# Designing a minibinder against a DUF5776 domain protein

## The starting interface

The target was a DUF5776 domain-containing protein from Levilactobacillus brevis, and the binder had 78 residues. All complexes were modeled, so every structure and binding outcome is a prediction, not a measurement.

Target sequence: MHFPGCYGTFDVSQMYSNYYYGTATKAAKPKKAIYYRYNPKMIYARTPINRYKDIAFKHKVDNFPAGTVFAIAKVVTYGKITRFQLANGYYITSNQANVNRYIIPLMAASNE

Starting binder: MSRRSREEERLENIFFAMIASPEGSKLIELPGRSYVMTPTADGRWMVEYANGRVRYYSRSQRIAIARRYLRLRRARRQ

The binder's strand 1 paired with a target strand through backbone hydrogen bonds, Tyr35 to target Ala71 and Met37 to target Val69. From strand 2, Trp45 touched target Val69 and Glu48 formed a salt bridge with target Arg51. On helix 1, Ile14, Phe16 and Ala17 lay against target Leu106, Tyr102 and Ile104, respectively. Each mutant was made from the current lead, the best binder so far, and compared with it.

## Helix 1 and its neighbors

Asn13His with Leu30Ala was a predicted gain for binding. Asn13 had only grazed target Tyr102 and Ile104, whereas histidine hydrogen-bonded to Tyr102 and rested on target Pro105. The pose shifted, and binder Tyr35 lost a hydrogen bond to target Arg51. Loop position 30 had no lasting contact either way, so histidine was the likelier, though unproven, contributor. Both mutations were carried forward.

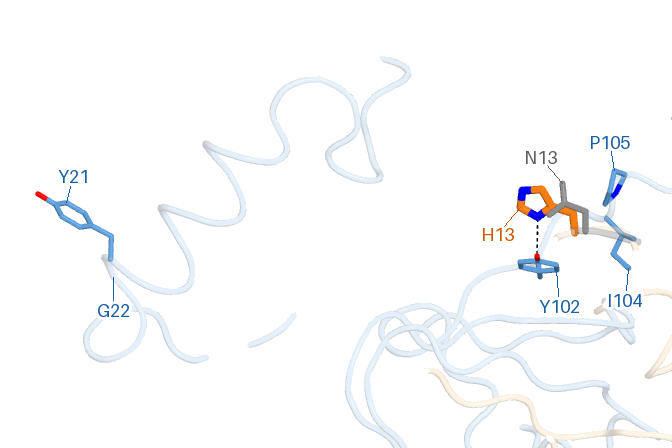
Asn13His near target Tyr102, Ile104 and Pro105, with the old side chain gray, the new one orange and target residues blue. These views use one predicted model apiece and draw its polar contacts as dashes; the text goes by what most predictions agree on, which may be fewer bonds.

In the His13Gly and Phe16Lys mutant, the binder's predicted hold was far weaker. Glycine gave up the hydrogen bond to target Tyr102 and only brushed Pro105, while lysine still lay against Tyr102. Glycine's poor helix propensity and the loss of the phenyl ring may both have mattered.

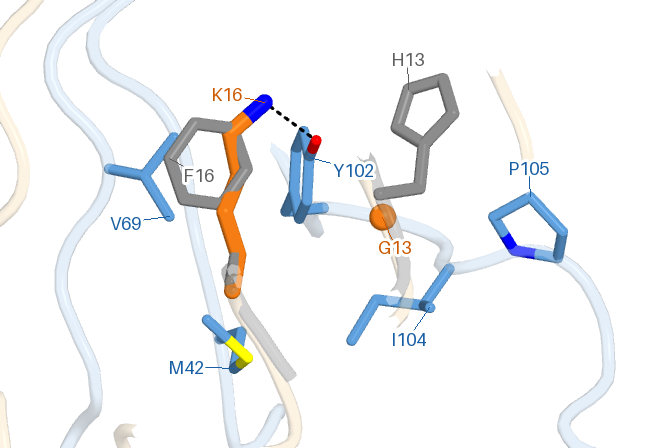
His13Gly and Phe16Lys with target Tyr102, Ile104 and Pro105.

The combined Phe16Tyr and Tyr35Phe change hurt predicted binding. Position 16 stayed against target Tyr102. Phe35 kept the backbone pairing but, lacking a hydroxyl, lost the hydrogen bond to target Asn88. In the shifted pose, binder Pro39 also left target Thr68.

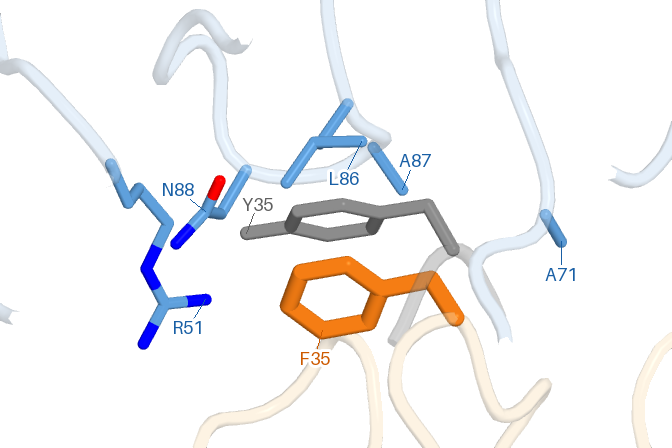
Tyr35Phe with target Arg51, Ala71, Leu86, Ala87 and Asn88.

His13Phe with Ala20Ile weakened the modeled interaction. Phe13 covered target Tyr102, Ile104 and Pro105 but made no hydrogen bond, and Ile20 reached target Ala71 as well as Met42. The added bulk may have displaced the helix, since binder Ala17 lost target Ile104.

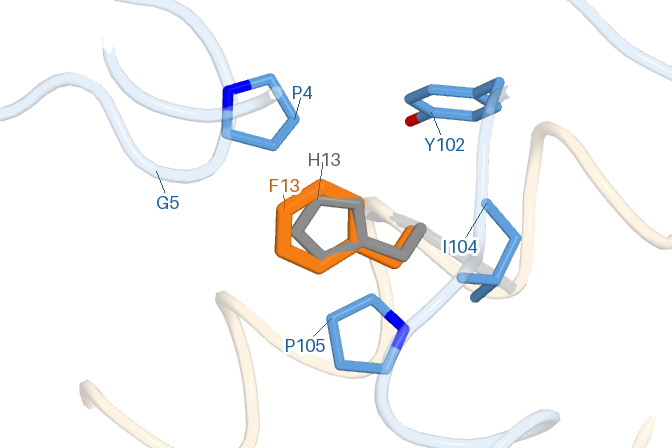
His13Phe near target Tyr102, Ile104 and Pro105, with the old binder laid onto the new pose.

The sequence containing Phe16Tyr and Met37Phe was predicted to bind far more loosely. Both positions kept their partners, target Tyr102 and Val69. Binder Ala20 lost target Met42, while Tyr35 regained its bond to target Arg51. These contacts did not explain so large a loss.

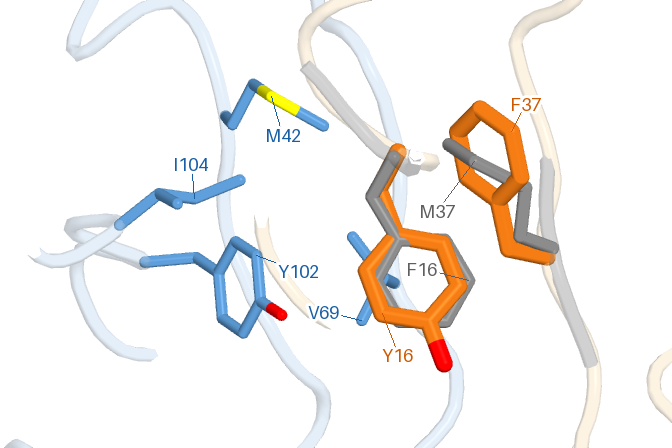
Met37Phe and Phe16Tyr near target Met42, Val69 and Tyr102, with the old binder laid onto the new pose.

Predicted binding after Phe16Tyr alone deteriorated. The ring still met target Tyr102, but its hydroxyl gained no hydrogen bond, and binder Ala20 again lost target Met42 as the pose moved. This mutation could therefore account for the loss alongside Tyr35Phe, and for part of that alongside Met37Phe.

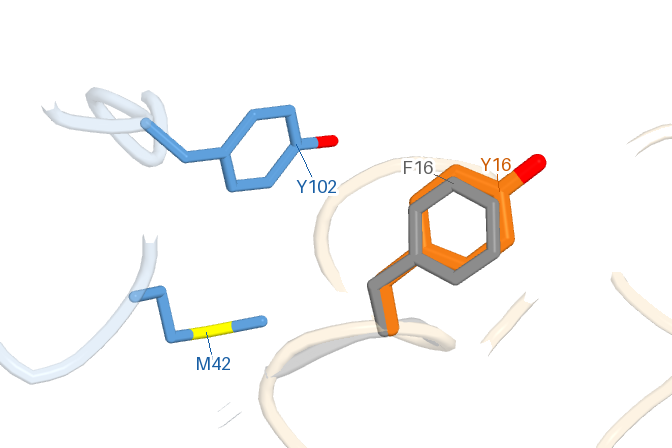
Phe16Tyr near target Met42 and Tyr102, with the old binder laid onto the new pose.

Ile14Pro with Glu48Asp was a large predicted loss, with no reliable placement of the binder. Ile14 had no stable target contact in the current lead, but proline tends to break helices. The shorter aspartate might also have fallen short of target Arg51, the salt-bridge partner of Glu48.

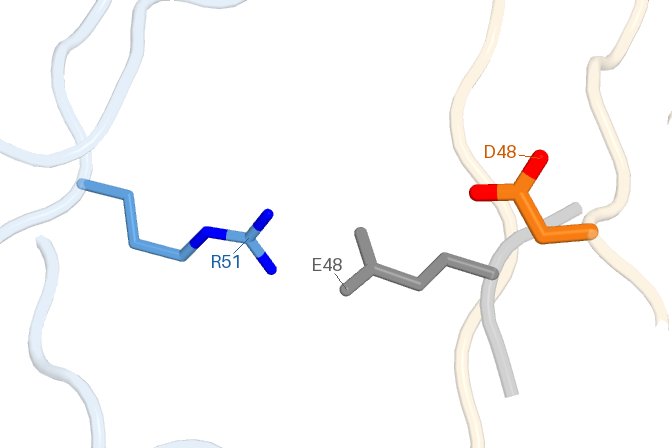
Glu48Asp and target Arg51, with the mutant laid onto the earlier design's pose.

In the His13Arg mutant, the computed hold on the target was weaker. Arginine kept contact with target Pro105 but lost the hydrogen bond to Tyr102, and binder Pro39 slipped off target Thr68. The long, charged side chain apparently suited this site less well than histidine's compact ring.

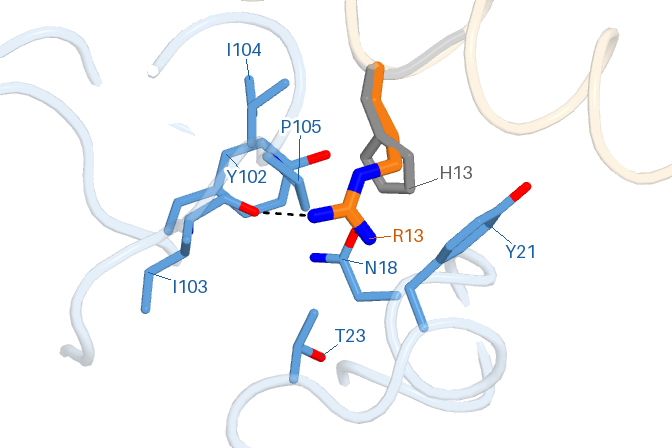
His13Arg near target Tyr102, Ile104 and Pro105, with the old binder laid onto the new pose.

## The strands and adjoining loop

The Arg33Tyr and Tyr49Phe change helped predicted binding. Arg33 had made no lasting contact, whereas tyrosine settled against target Ala87, plausibly extending the nonpolar interface. Position 49 stayed clear of the target, and binder Ile14 regained target Leu106 as the pose adjusted. Their contributions were not separated, and both mutations entered the current lead.

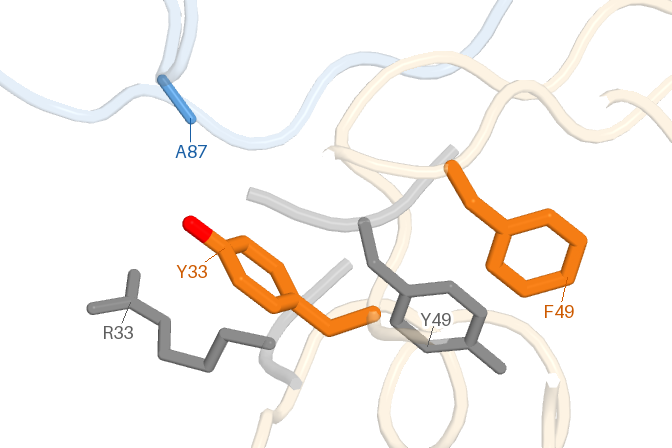
Arg33Tyr and Tyr49Phe, shown with target Ala87.

Thr38Ile with Pro39Leu greatly weakened the predicted interaction and left the pose uncertain. Thr38 had touched target Pro65, and Pro39 had fitted against target Pro65, Gly67 and Thr68. Larger side chains, or the loss of proline's rigidity, may have spoiled this close approach.

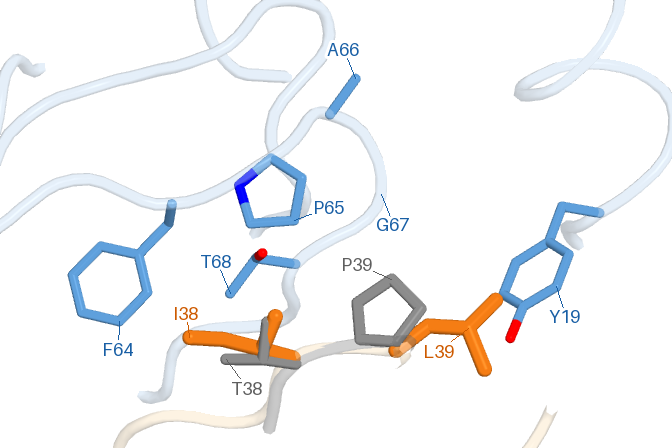
Pro39Leu and Thr38Ile near target Pro65, Gly67 and Thr68, with the mutant laid onto the earlier design's pose.

The sequence containing Met37Ile and Glu48Gln was expected to bind far more loosely, and no dependable pose emerged. Isoleucine put a branched side chain where flexible methionine had met target Val69, and glutamine removed the charge facing target Arg51. Neither effect was isolated.

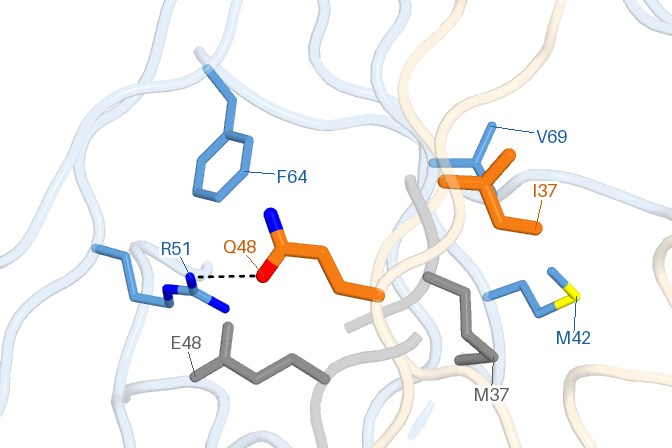
Met37Ile and Glu48Gln with target Met42, Arg51, Phe64 and Val69.

Predicted binding after Tyr35Phe with Val36Tyr deteriorated sharply, again without a trustworthy pose. Val36 had nestled against target Phe64 and Phe70, where tyrosine may have been too large. Phe35 also lacked the hydroxyl that had bonded to target Asn88.

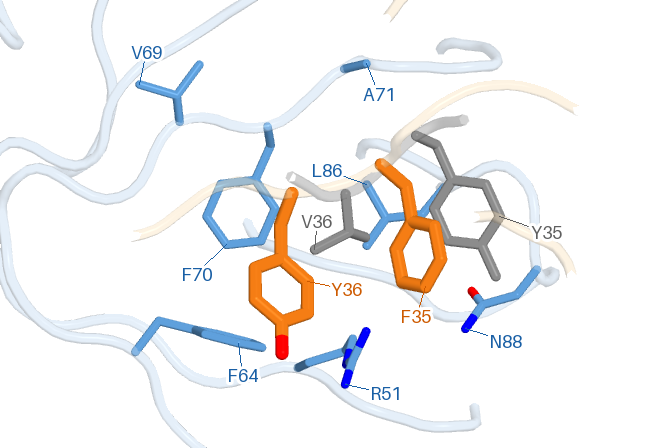
Tyr35Phe and Val36Tyr with target Phe64, Phe70, Ala71 and Asn88.

## Helix 1 and the surroundings of target Arg51

Phe16His with Glu48Leu was binding-neutral in the prediction. Histidine stayed against target Tyr102 and added a hydrogen bond to it, while leucine gave up the salt bridge and scarcely reached target Arg51. Binder Tyr35 and Thr38 gained hydrogen bonds to target Arg51 and Thr68, respectively. The salt bridge thus seemed dispensable here, perhaps through compensation. Neither mutation was kept.

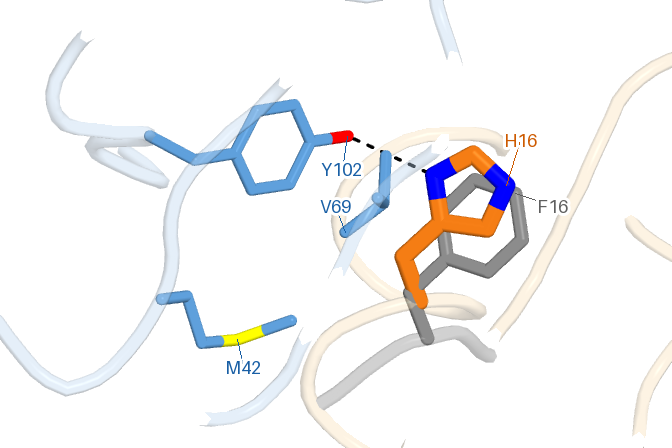
Phe16His with target Met42, Val69 and Tyr102.

In the Ser34Gly mutant, the binder's predicted hold was stronger. Both serine and glycine only grazed target Ala71, but the pose shifted: binder Tyr35 hydrogen-bonded to target Arg51, and Ile14 moved from target Leu106 to Met107. Glycine's backbone freedom may have let the loop seat the adjoining strand better. This became the current lead.

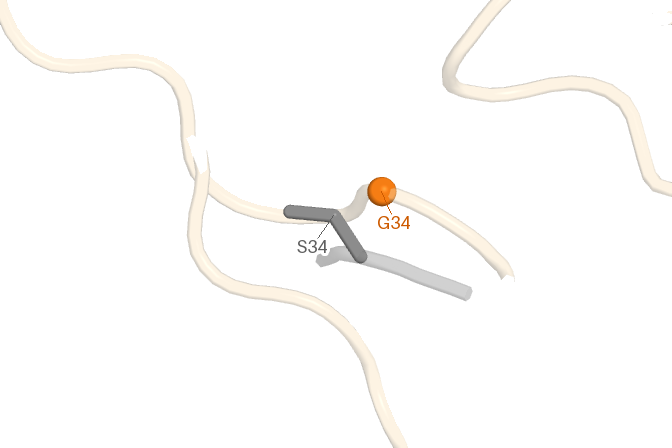
Ser34Gly, with no target residue close enough to be drawn.

The Arg10Glu and His13Met change was neutral for predicted binding and was not retained. Glutamate largely gave up arginine's contact with target Met107. Methionine exchanged target Tyr19 for target Tyr16, stayed on Pro105 and had a backbone hydrogen bond with Tyr102. Histidine was therefore replaceable in this combination, possibly because a link to Tyr102 survived.

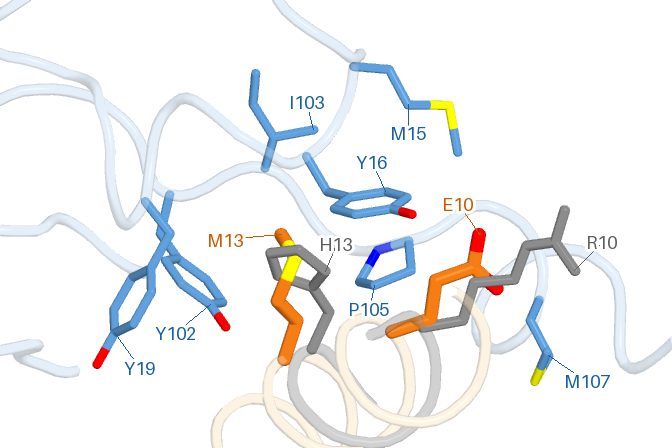
His13Met and Arg10Glu with target Tyr16, Tyr19, Tyr102, Pro105 and Met107.

Glu9Leu left the modeled interaction about as strong as before. Glutamate had skimmed target Met1 and Tyr19, whereas leucine lay against target Tyr19 and Tyr20. Binder Glu12 and His13 also gained hydrogen bonds to target Tyr20. The extra contacts brought no clear benefit, and the mutation was dropped.

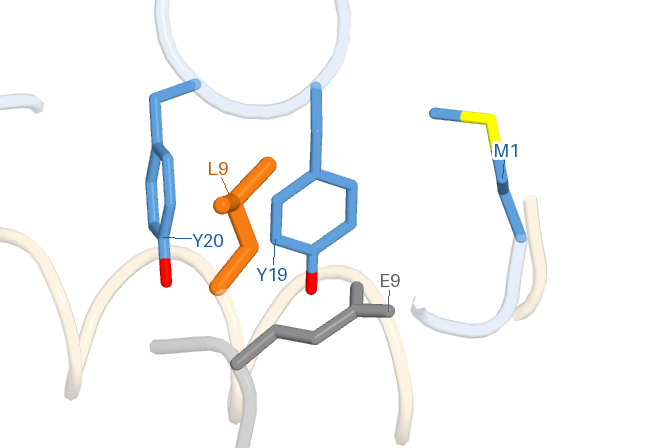
Glu9Leu with target Met1, Tyr19 and Tyr20.

The sequence containing Tyr35Phe alone was predicted to bind with similar tightness. It lost the hydrogen bonds to target Arg51 and Asn88 but kept the backbone bond to Ala71 and the ring's contacts with Leu86, Ala87 and Asn88. The hydroxyl thus appeared optional in this background, although the current lead kept tyrosine.

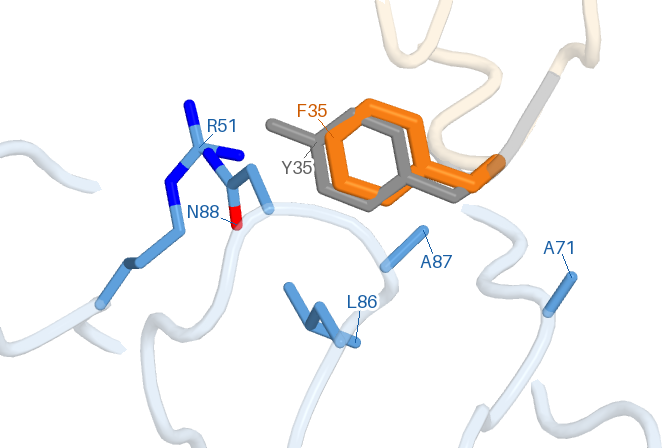
Tyr35Phe with target Arg51, Ala71, Leu86, Ala87 and Asn88.

Predicted binding after Glu12Trp deteriorated. Glutamate had hydrogen-bonded to target Tyr19, whereas tryptophan found no stable partner, and binder His13 lost target Pro105 in the altered pose. The large ring apparently offered nothing to replace the polar contact.

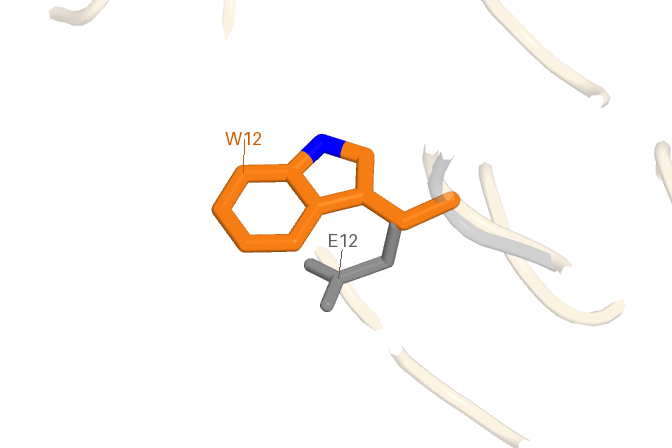
Glu12Trp, with the old binder laid onto the new pose and no target residue close enough to be drawn.

## The interface as a whole

The best design carried Asn13His, Leu30Ala, Arg33Tyr, Ser34Gly and Tyr49Phe. It was predicted to bind far better than the starting binder, with a confidently modeled interface.

Final binder: MSRRSREEERLEHIFFAMIASPEGSKLIEAPGYGYVMTPTADGRWMVEFANGRVRYYSRSQRIAIARRYLRLRRARRQ

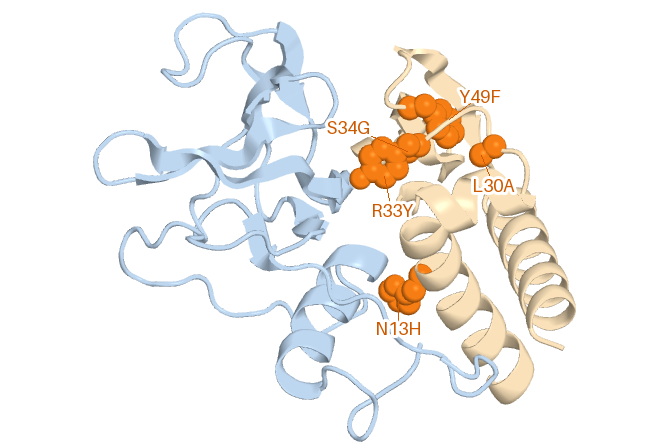
The whole final complex, with the target pale blue, the binder pale orange and side chains that differ from the start as orange spheres.

The predictions favored a binder strand paired with target Val69 and Ala71. It carried an aromatic ring at position 35 against target Leu86 to Asn88, compact Val36 against target Phe64 and Phe70, and Met37, Thr38 and Pro39 along target Pro65 to Val69. Before it, they favored Gly34 and Tyr33, the latter tested only with Phe49. Glu48 paired with target Arg51 but was replaceable in one combination.

On the helix, they favored a residue at position 13 that met target Pro105 and hydrogen-bonded to Tyr102, as histidine did. Phe16 suited target Tyr102, with histidine tolerated in a paired mutation, and Glu12 supplied a polar partner for target Tyr19.

Tryptophan at 12, arginine at 13 and tyrosine at 16 were each disfavored alone. Paired mutations also argued, less directly, against new glycine or proline in the helix and against bulkier or more branched side chains at positions 20 and 36 to 39.